The target is a winged helix-turn-helix transcriptional regulator from unclassified Candidatus Naiadarchaeales: MKASELLEIIGDKYSAEILRVLHRRELNAIDIIRNTKIPPGVVYRKIHTLKNAGLIEIAGRPLTSANKRIWVFKSTIKASHIYYDGAKLKITIEKISGQKLSFED

The starting design is a 93-residue minibinder: GEEEGEFSELEYAIMEVLSNYMFENDIDDVDEITEKDFEKIAKEVLEAVADETDDAEEIFDELKVAVTQFAKEGDNLEEKLELLRKLLKKAMQ

Here is the predicted structure of the unmutated complex.
């Protein structure tokens, strides 16, 4: 993934709001919809994008009281550092796990 | 509250079934939902709402609201909803 593609993902207002609520709690998609008031289809697609980018992950697949498995998500990001000096775009992602990832264009 | 959110609790329950199914099957939009997918979604929706209603028309109306929320611009929503209506009635027999 290019640094510019990652920047587009984390710079998106809906994605940023989803990451914010997941920073505080592990939530399923419906809880994210309730907490953000973002249109459900948008939430669904942003979750897919964020998961594919490694910025969120599945926290678990618990059984509900209705005996159905659901997808519960959590944020993987502790911090991001964006460096841009006009010639080089570099993004470093510090994961909650302690892993650091670096993206440079 | 339960009645003052953007969607009813029934609509949220149905959206939970639909979104979870779409996640499990890597489905991006409504046009990708096949007839077999809709058969399974219909069964799961009926199970999820069994305590609330057994009215086929009410269930279809709420399911239509939910499916519409996940549609992308350009999806052939009318065709999919018509198929879903038939499958829901079949599952309730």

The site centres on the target's Pro40, Gly41 and Tyr44, flanked by the nonpolar Ile30, Ile47, Trp71 and Phe73 and edged by arginines and lysines. The binder lays its first helix across this surface, with Met15 on target Pro40 and Phe23 among the aromatic rings, while its third helix supplies Phe70. All structures and binding outcomes here come from computed predictions and their scores, and none has been measured.

The first mutant, M15F+D26A, scores far below the start, which remains the working design. Binder Met15 rests on target Pro40, whereas Asp26 only grazes the target at His48. A rigid ring may fit poorly where flexible methionine sits, but the mutant has no reliable predicted pose to check this against.

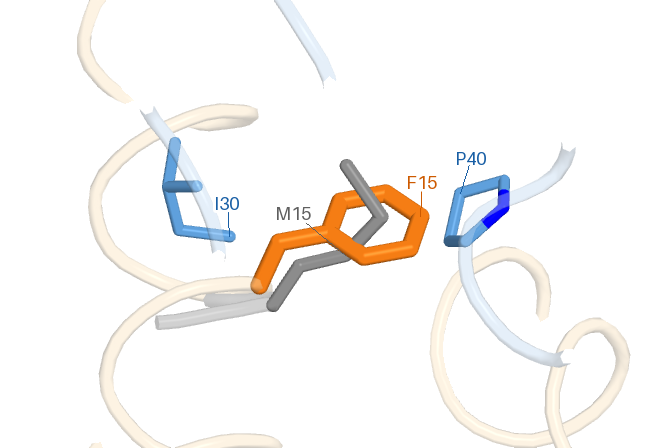
M15F overlaid on the earlier pose near target Ile30 and Pro40, with the old side chain gray, the new one orange and the target blue. Each close-up shows one of several predicted models, with close polar atoms joined by dashes; some don't hold up in repeat predictions, and the text doesn't count them.

M15F+N20D+K72N is also far inferior by the score and cannot be placed with confidence. Besides repeating M15F, it removes binder Asn20, which hydrogen-bonds to the backbone of target Arg69, and binder Lys72, which lies against target Arg45. Any of these edits could be responsible.

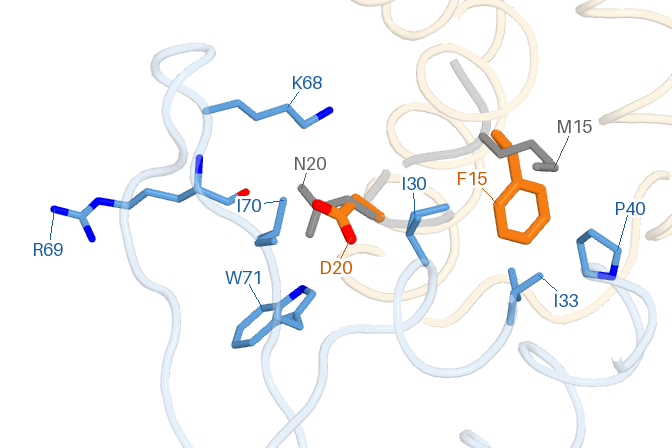
N20D and M15F near target Pro40, Arg69, Ile70 and Trp71.

F23V+I27V+F70A scores far below the working design, with no dependable pose. Binder Phe23 normally touches target Tyr44, Ile47, His48, Trp71 and Phe73, and binder Phe70 covers target Pro40, Gly41 and Tyr44. Shrinking both rings probably hollows out the interface's core.

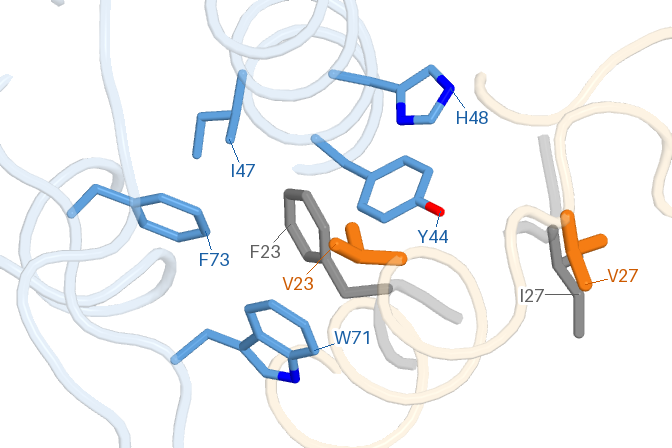
F23V and I27V on the earlier pose, beside target Tyr44, His48 and Trp71.

By the score, I27N+E44D+F70I is far inferior, and its placement is uncertain. Binder Ile27 bonds to target Tyr44 through its backbone, and binder Glu44 hardly reaches target Lys68. That makes F70I a likely suspect, since branched isoleucine cannot reproduce a flat aromatic face.

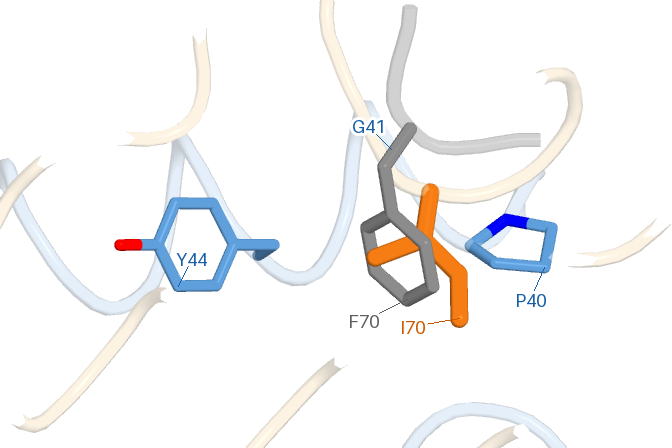
F70I on the earlier pose, against target Pro40, Gly41 and Tyr44.

F23P+E24L scores far below the working design and yields no trustworthy complex. Proline removes the binder's Phe23 ring and may distort the first helix. Leucine, meanwhile, cannot make the salt bridge that links binder Glu24 to target Arg61.

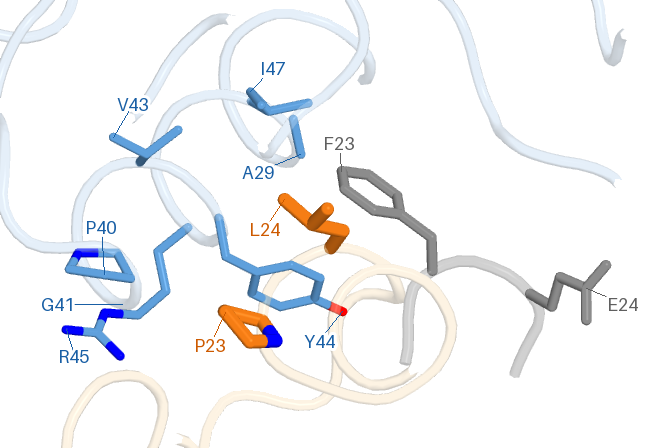
F23P and E24L on the earlier pose, near target Ala29, Tyr44 and Ile47.

E16Q+Q69R is superior by the score and becomes the working design. Binder Gln16 stays on target Ile30 but gives up the hydrogen bond to Asn28 and the contact with Ile70. Binder Arg69 keeps the backbone bond to target Gly41 while leaving Pro40, and binder Phe7 gains target Ile33. These changes, mostly losses, do not readily explain the improvement.

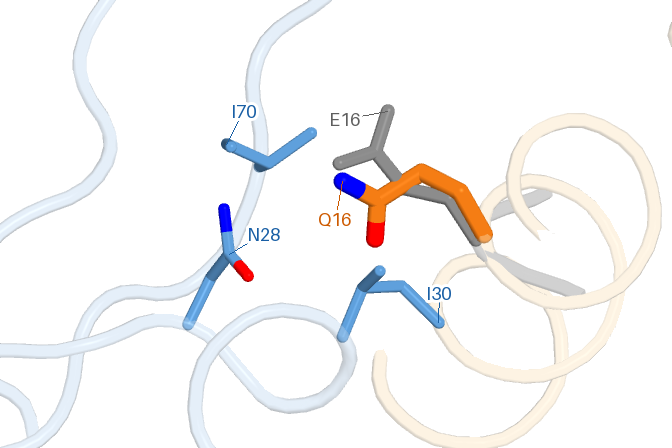
E16Q beside target Asn28, Ile30 and Ile70.

E4N+D26G+F70V scores far below this new working design, and its pose is unresolved. The binder's Glu4 and Asp26 have no lasting contacts to lose, so the likeliest cause is taking its Phe70 ring off target Pro40 and Tyr44.

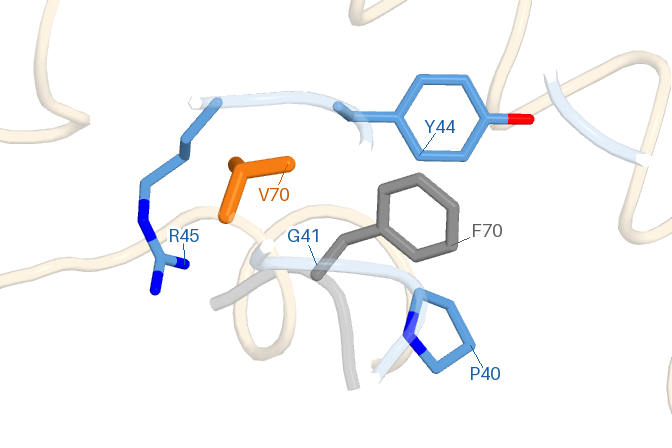
F70V with target Pro40, Gly41, Tyr44 and Arg45.

Q16R+F23E+I27V is far inferior by the score, again without a credible pose. Glutamate puts a charge where binder Phe23 meets a largely nonpolar patch, which is probably costly. Arginine may also disturb the contact between binder position 16 and target Ile30.

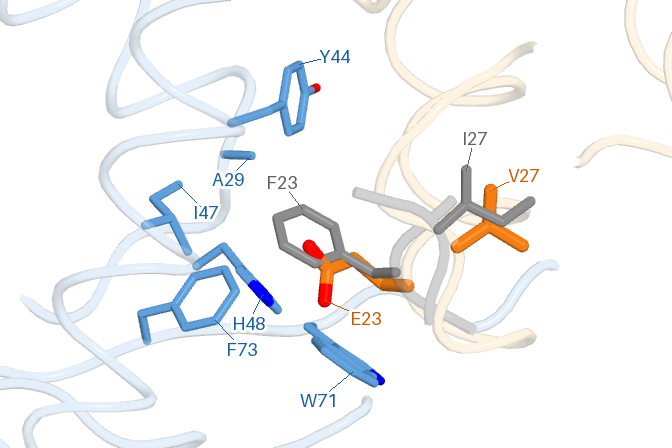
F23E and I27V near target Tyr44, Ile47, Trp71 and Phe73.

F7Y+S19I+E44D scores above the working design, and all three edits carry forward. Where binder Ser19 only brushes the surface, Ile19 settles against target Ala29 and Tyr44. Binder Asp44 gains a salt bridge to target Lys68, and binder Tyr7 keeps the contacts with target Ile33 and Pro40. Both the filled gap and the new charge pair plausibly help.

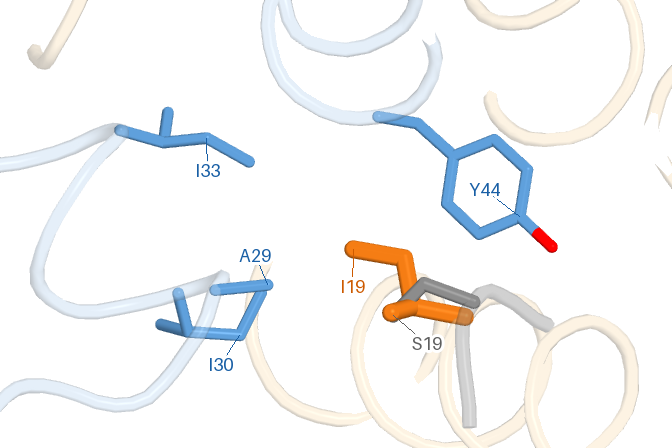
S19I among target Ala29, Ile30, Ile33 and Tyr44.

E9S+E24I+I27F is inferior by the score. The binder loses its salt bridges to target Arg34 and Arg61 and a hydrogen bond to target Trp71, while its Phe23 slips off target His48. Binder Phe27 preserves the backbone bond to target Tyr44. New contacts, including a hydrogen bond from binder Asp26 to target His48, apparently fail to compensate.

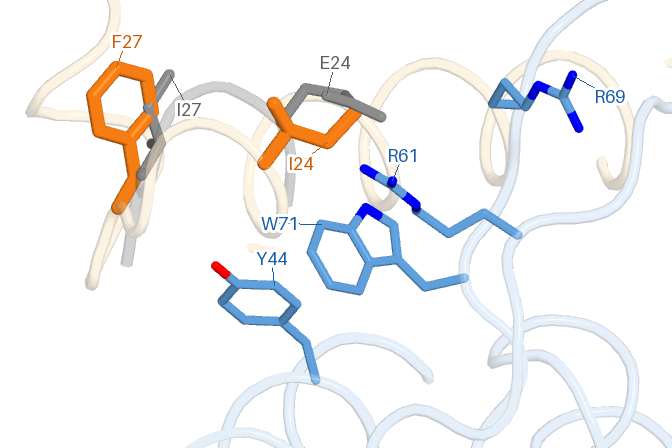
E24I and I27F with target Tyr44, Arg61 and Trp71.

E9L+M22F+F23M also scores below the working design. Binder Phe22 holds on to target Tyr44, but binder Ile19 loses it, and Met23 misses the target's Ile47 and His48. The salt bridge to target Arg34 goes too, so thinner packing and lost charge pairing may share the blame.

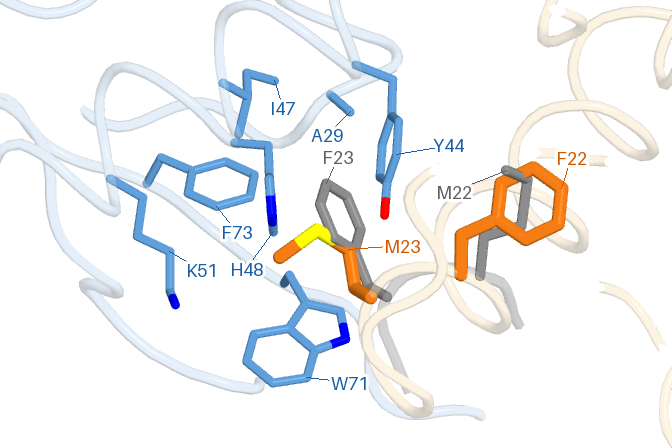
F23M and M22F near target Tyr44, Ile47, His48 and Trp71.

With E47K+A71F, the design scores far below the working one. Reversing the charge of binder Glu47 breaks its salt bridge to target Lys68 and may add repulsion. Binder Phe71 finds no stable partner on the target, and its bulk could unsettle the loop next to the binder's Phe70.

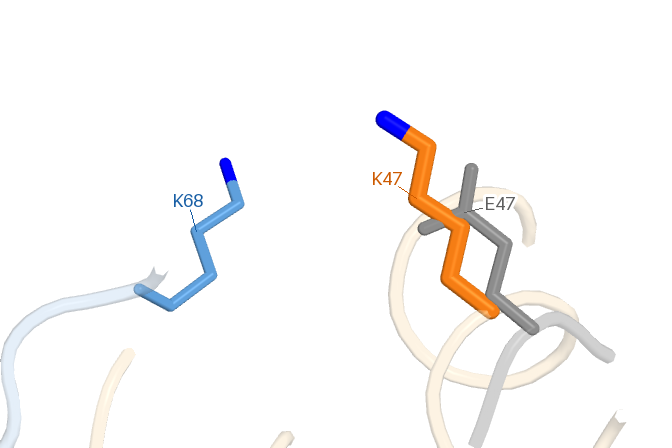
E47K and target Lys68.

E9P+M22L is inferior by the score. Binder Leu22 maintains the contacts with target Tyr44, though binder Ile19 again loses that ring. Proline abolishes the salt bridge to target Arg34, a loss shared by every replacement of binder Glu9 and a plausible cause.

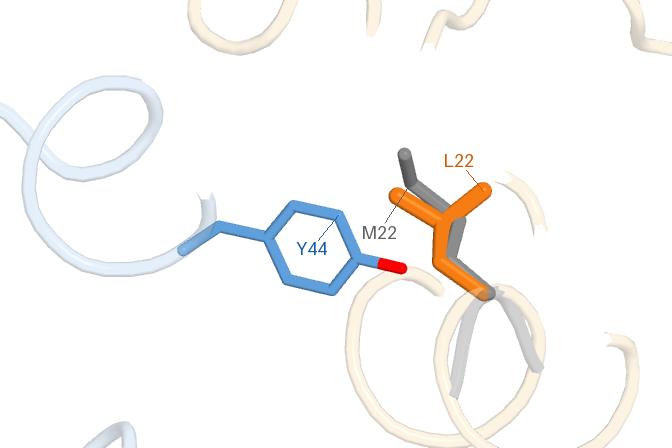
M22L against target Tyr44.

F23I+D44I scores far below the working design. Like methionine, isoleucine at binder position 23 reaches target Tyr44, Trp71 and Phe73 but not Ile47 or His48. D44I also removes a salt bridge to target Lys68. Together these losses seem to outweigh a new hydrogen bond from binder Asp28 to target His48.

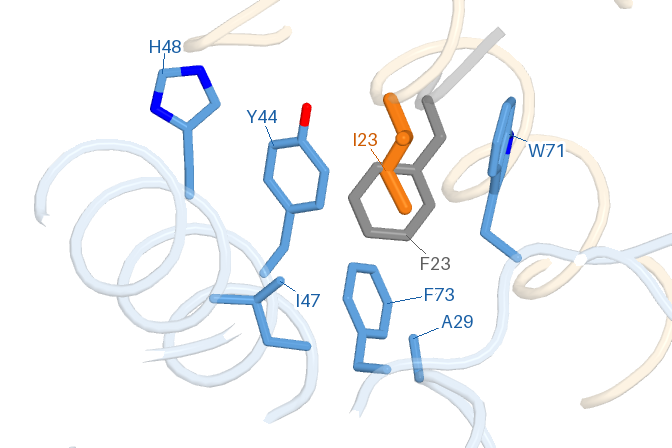
F23I among target Tyr44, Ile47, His48, Trp71 and Phe73.

By the score, F70M+A71W+K72Y is inferior. Binder Met70 covers target Pro40 and Tyr44 but not Gly41. The binder's Trp71 makes no lasting contact, its Tyr72 only skims target Val42 and Arg45, and its Tyr7 leaves target Ile33. Looser packing is the probable cost, although binder Asp28 again bonds to target His48.

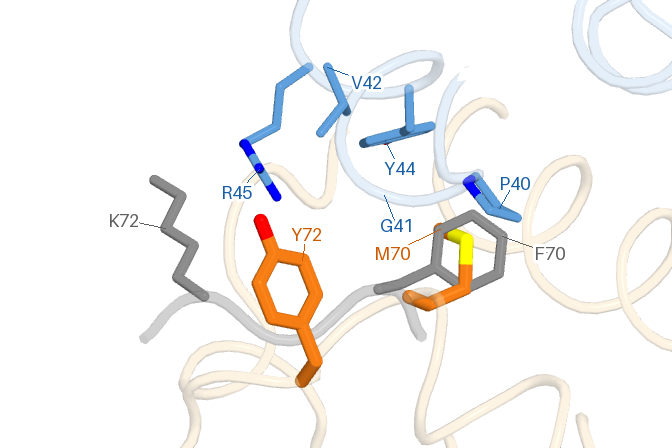
F70M and K72Y near target Pro40, Gly41, Tyr44 and Arg45.

M15Q+I19A+M22E scores far below the working design, with no convincing pose. The original binder residues form a nonpolar stripe along one helix face, covering target Pro40, Ala29 and Tyr44. Making them polar or small likely removes much of the hydrophobic contact.

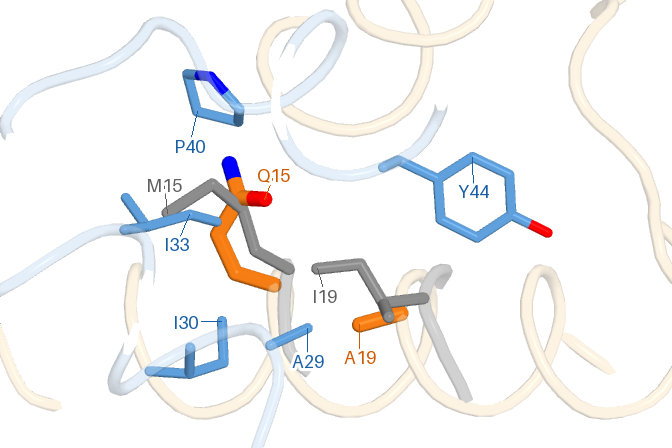
I19A and M15Q on the earlier pose, beside target Ala29, Pro40 and Tyr44.

M22Y+F70R is far inferior by the score and cannot be positioned reliably. Both edits replace binder side chains that lie on target Tyr44. Arginine seems especially unsuitable, as it trades a flat ring for a positive charge near target Arg45.

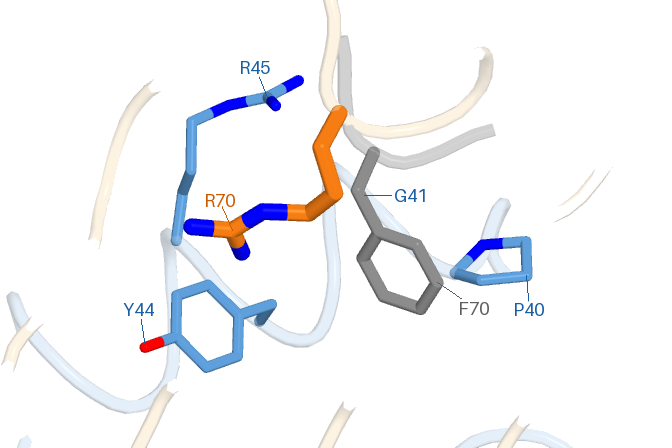
F70R on the earlier pose, with target Pro40, Gly41, Tyr44 and Arg45.

E6R+A91Y scores above the working design and replaces it. Binder Glu6 has no persistent contact, but Arg6 hydrogen-bonds to the backbone of target Ile33, Thr36 and Ile38 and lies along Lys37. A target helix gives way to a loop here, and arginine suits the carbonyls typically exposed at such ends. Binder position 91 has no stable target contact before or after, so E6R is the likelier contributor, though it is not tested alone.

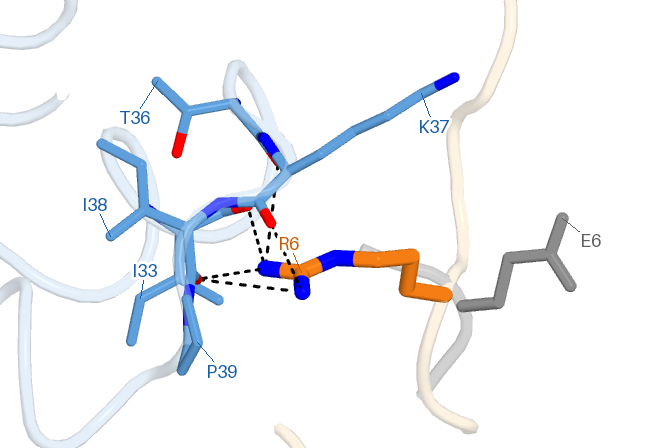
E6R beside target Ile33, Thr36, Lys37 and Ile38.

The best design overall carries E6R+F7Y+E16Q+S19I+E44D+Q69R+A91Y. It scores far above the start and has a confidently predicted interface: GEEEGRYSELEYAIMQVLINYMFENDIDDVDEITEKDFEKIAKDVLEAVADETDDAEEIFDELKVAVTRFAKEGDNLEEKLELLRKLLKKYMQ

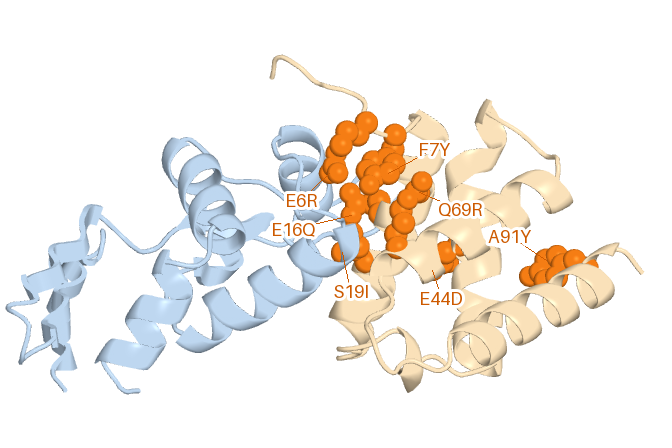
The final complex, with the target pale blue, the binder pale orange and side chains that differ from the start as orange spheres.

For this target, the predictions favor a hydrophobic centre with polar partners around it, though the edits always come in groups and each position's role is inferred. Phenylalanines at binder positions 23 and 70 appear to carry the interface, the first on the target patch formed by Tyr44, Ile47, His48, Trp71 and Phe73, the second over target Pro40, Gly41 and Tyr44. The binder's Met15, Ile19 and Met22 complete this nonpolar face, with an aromatic ring at position 7 beside it.

At the rim, the predictions favor acidic binder residues facing the target's positive charges: Glu9 for target Arg34, Glu24 for target Arg61, and Asp44 and Glu47 near target Lys68, of which only Asp44 holds the bridge in the final model. Arginine suits binder position 6, where it can reach the target's backbone. The changes to avoid are replacing either central phenylalanine, making the first helix's nonpolar stripe polar, and removing or reversing the charges that form salt bridges.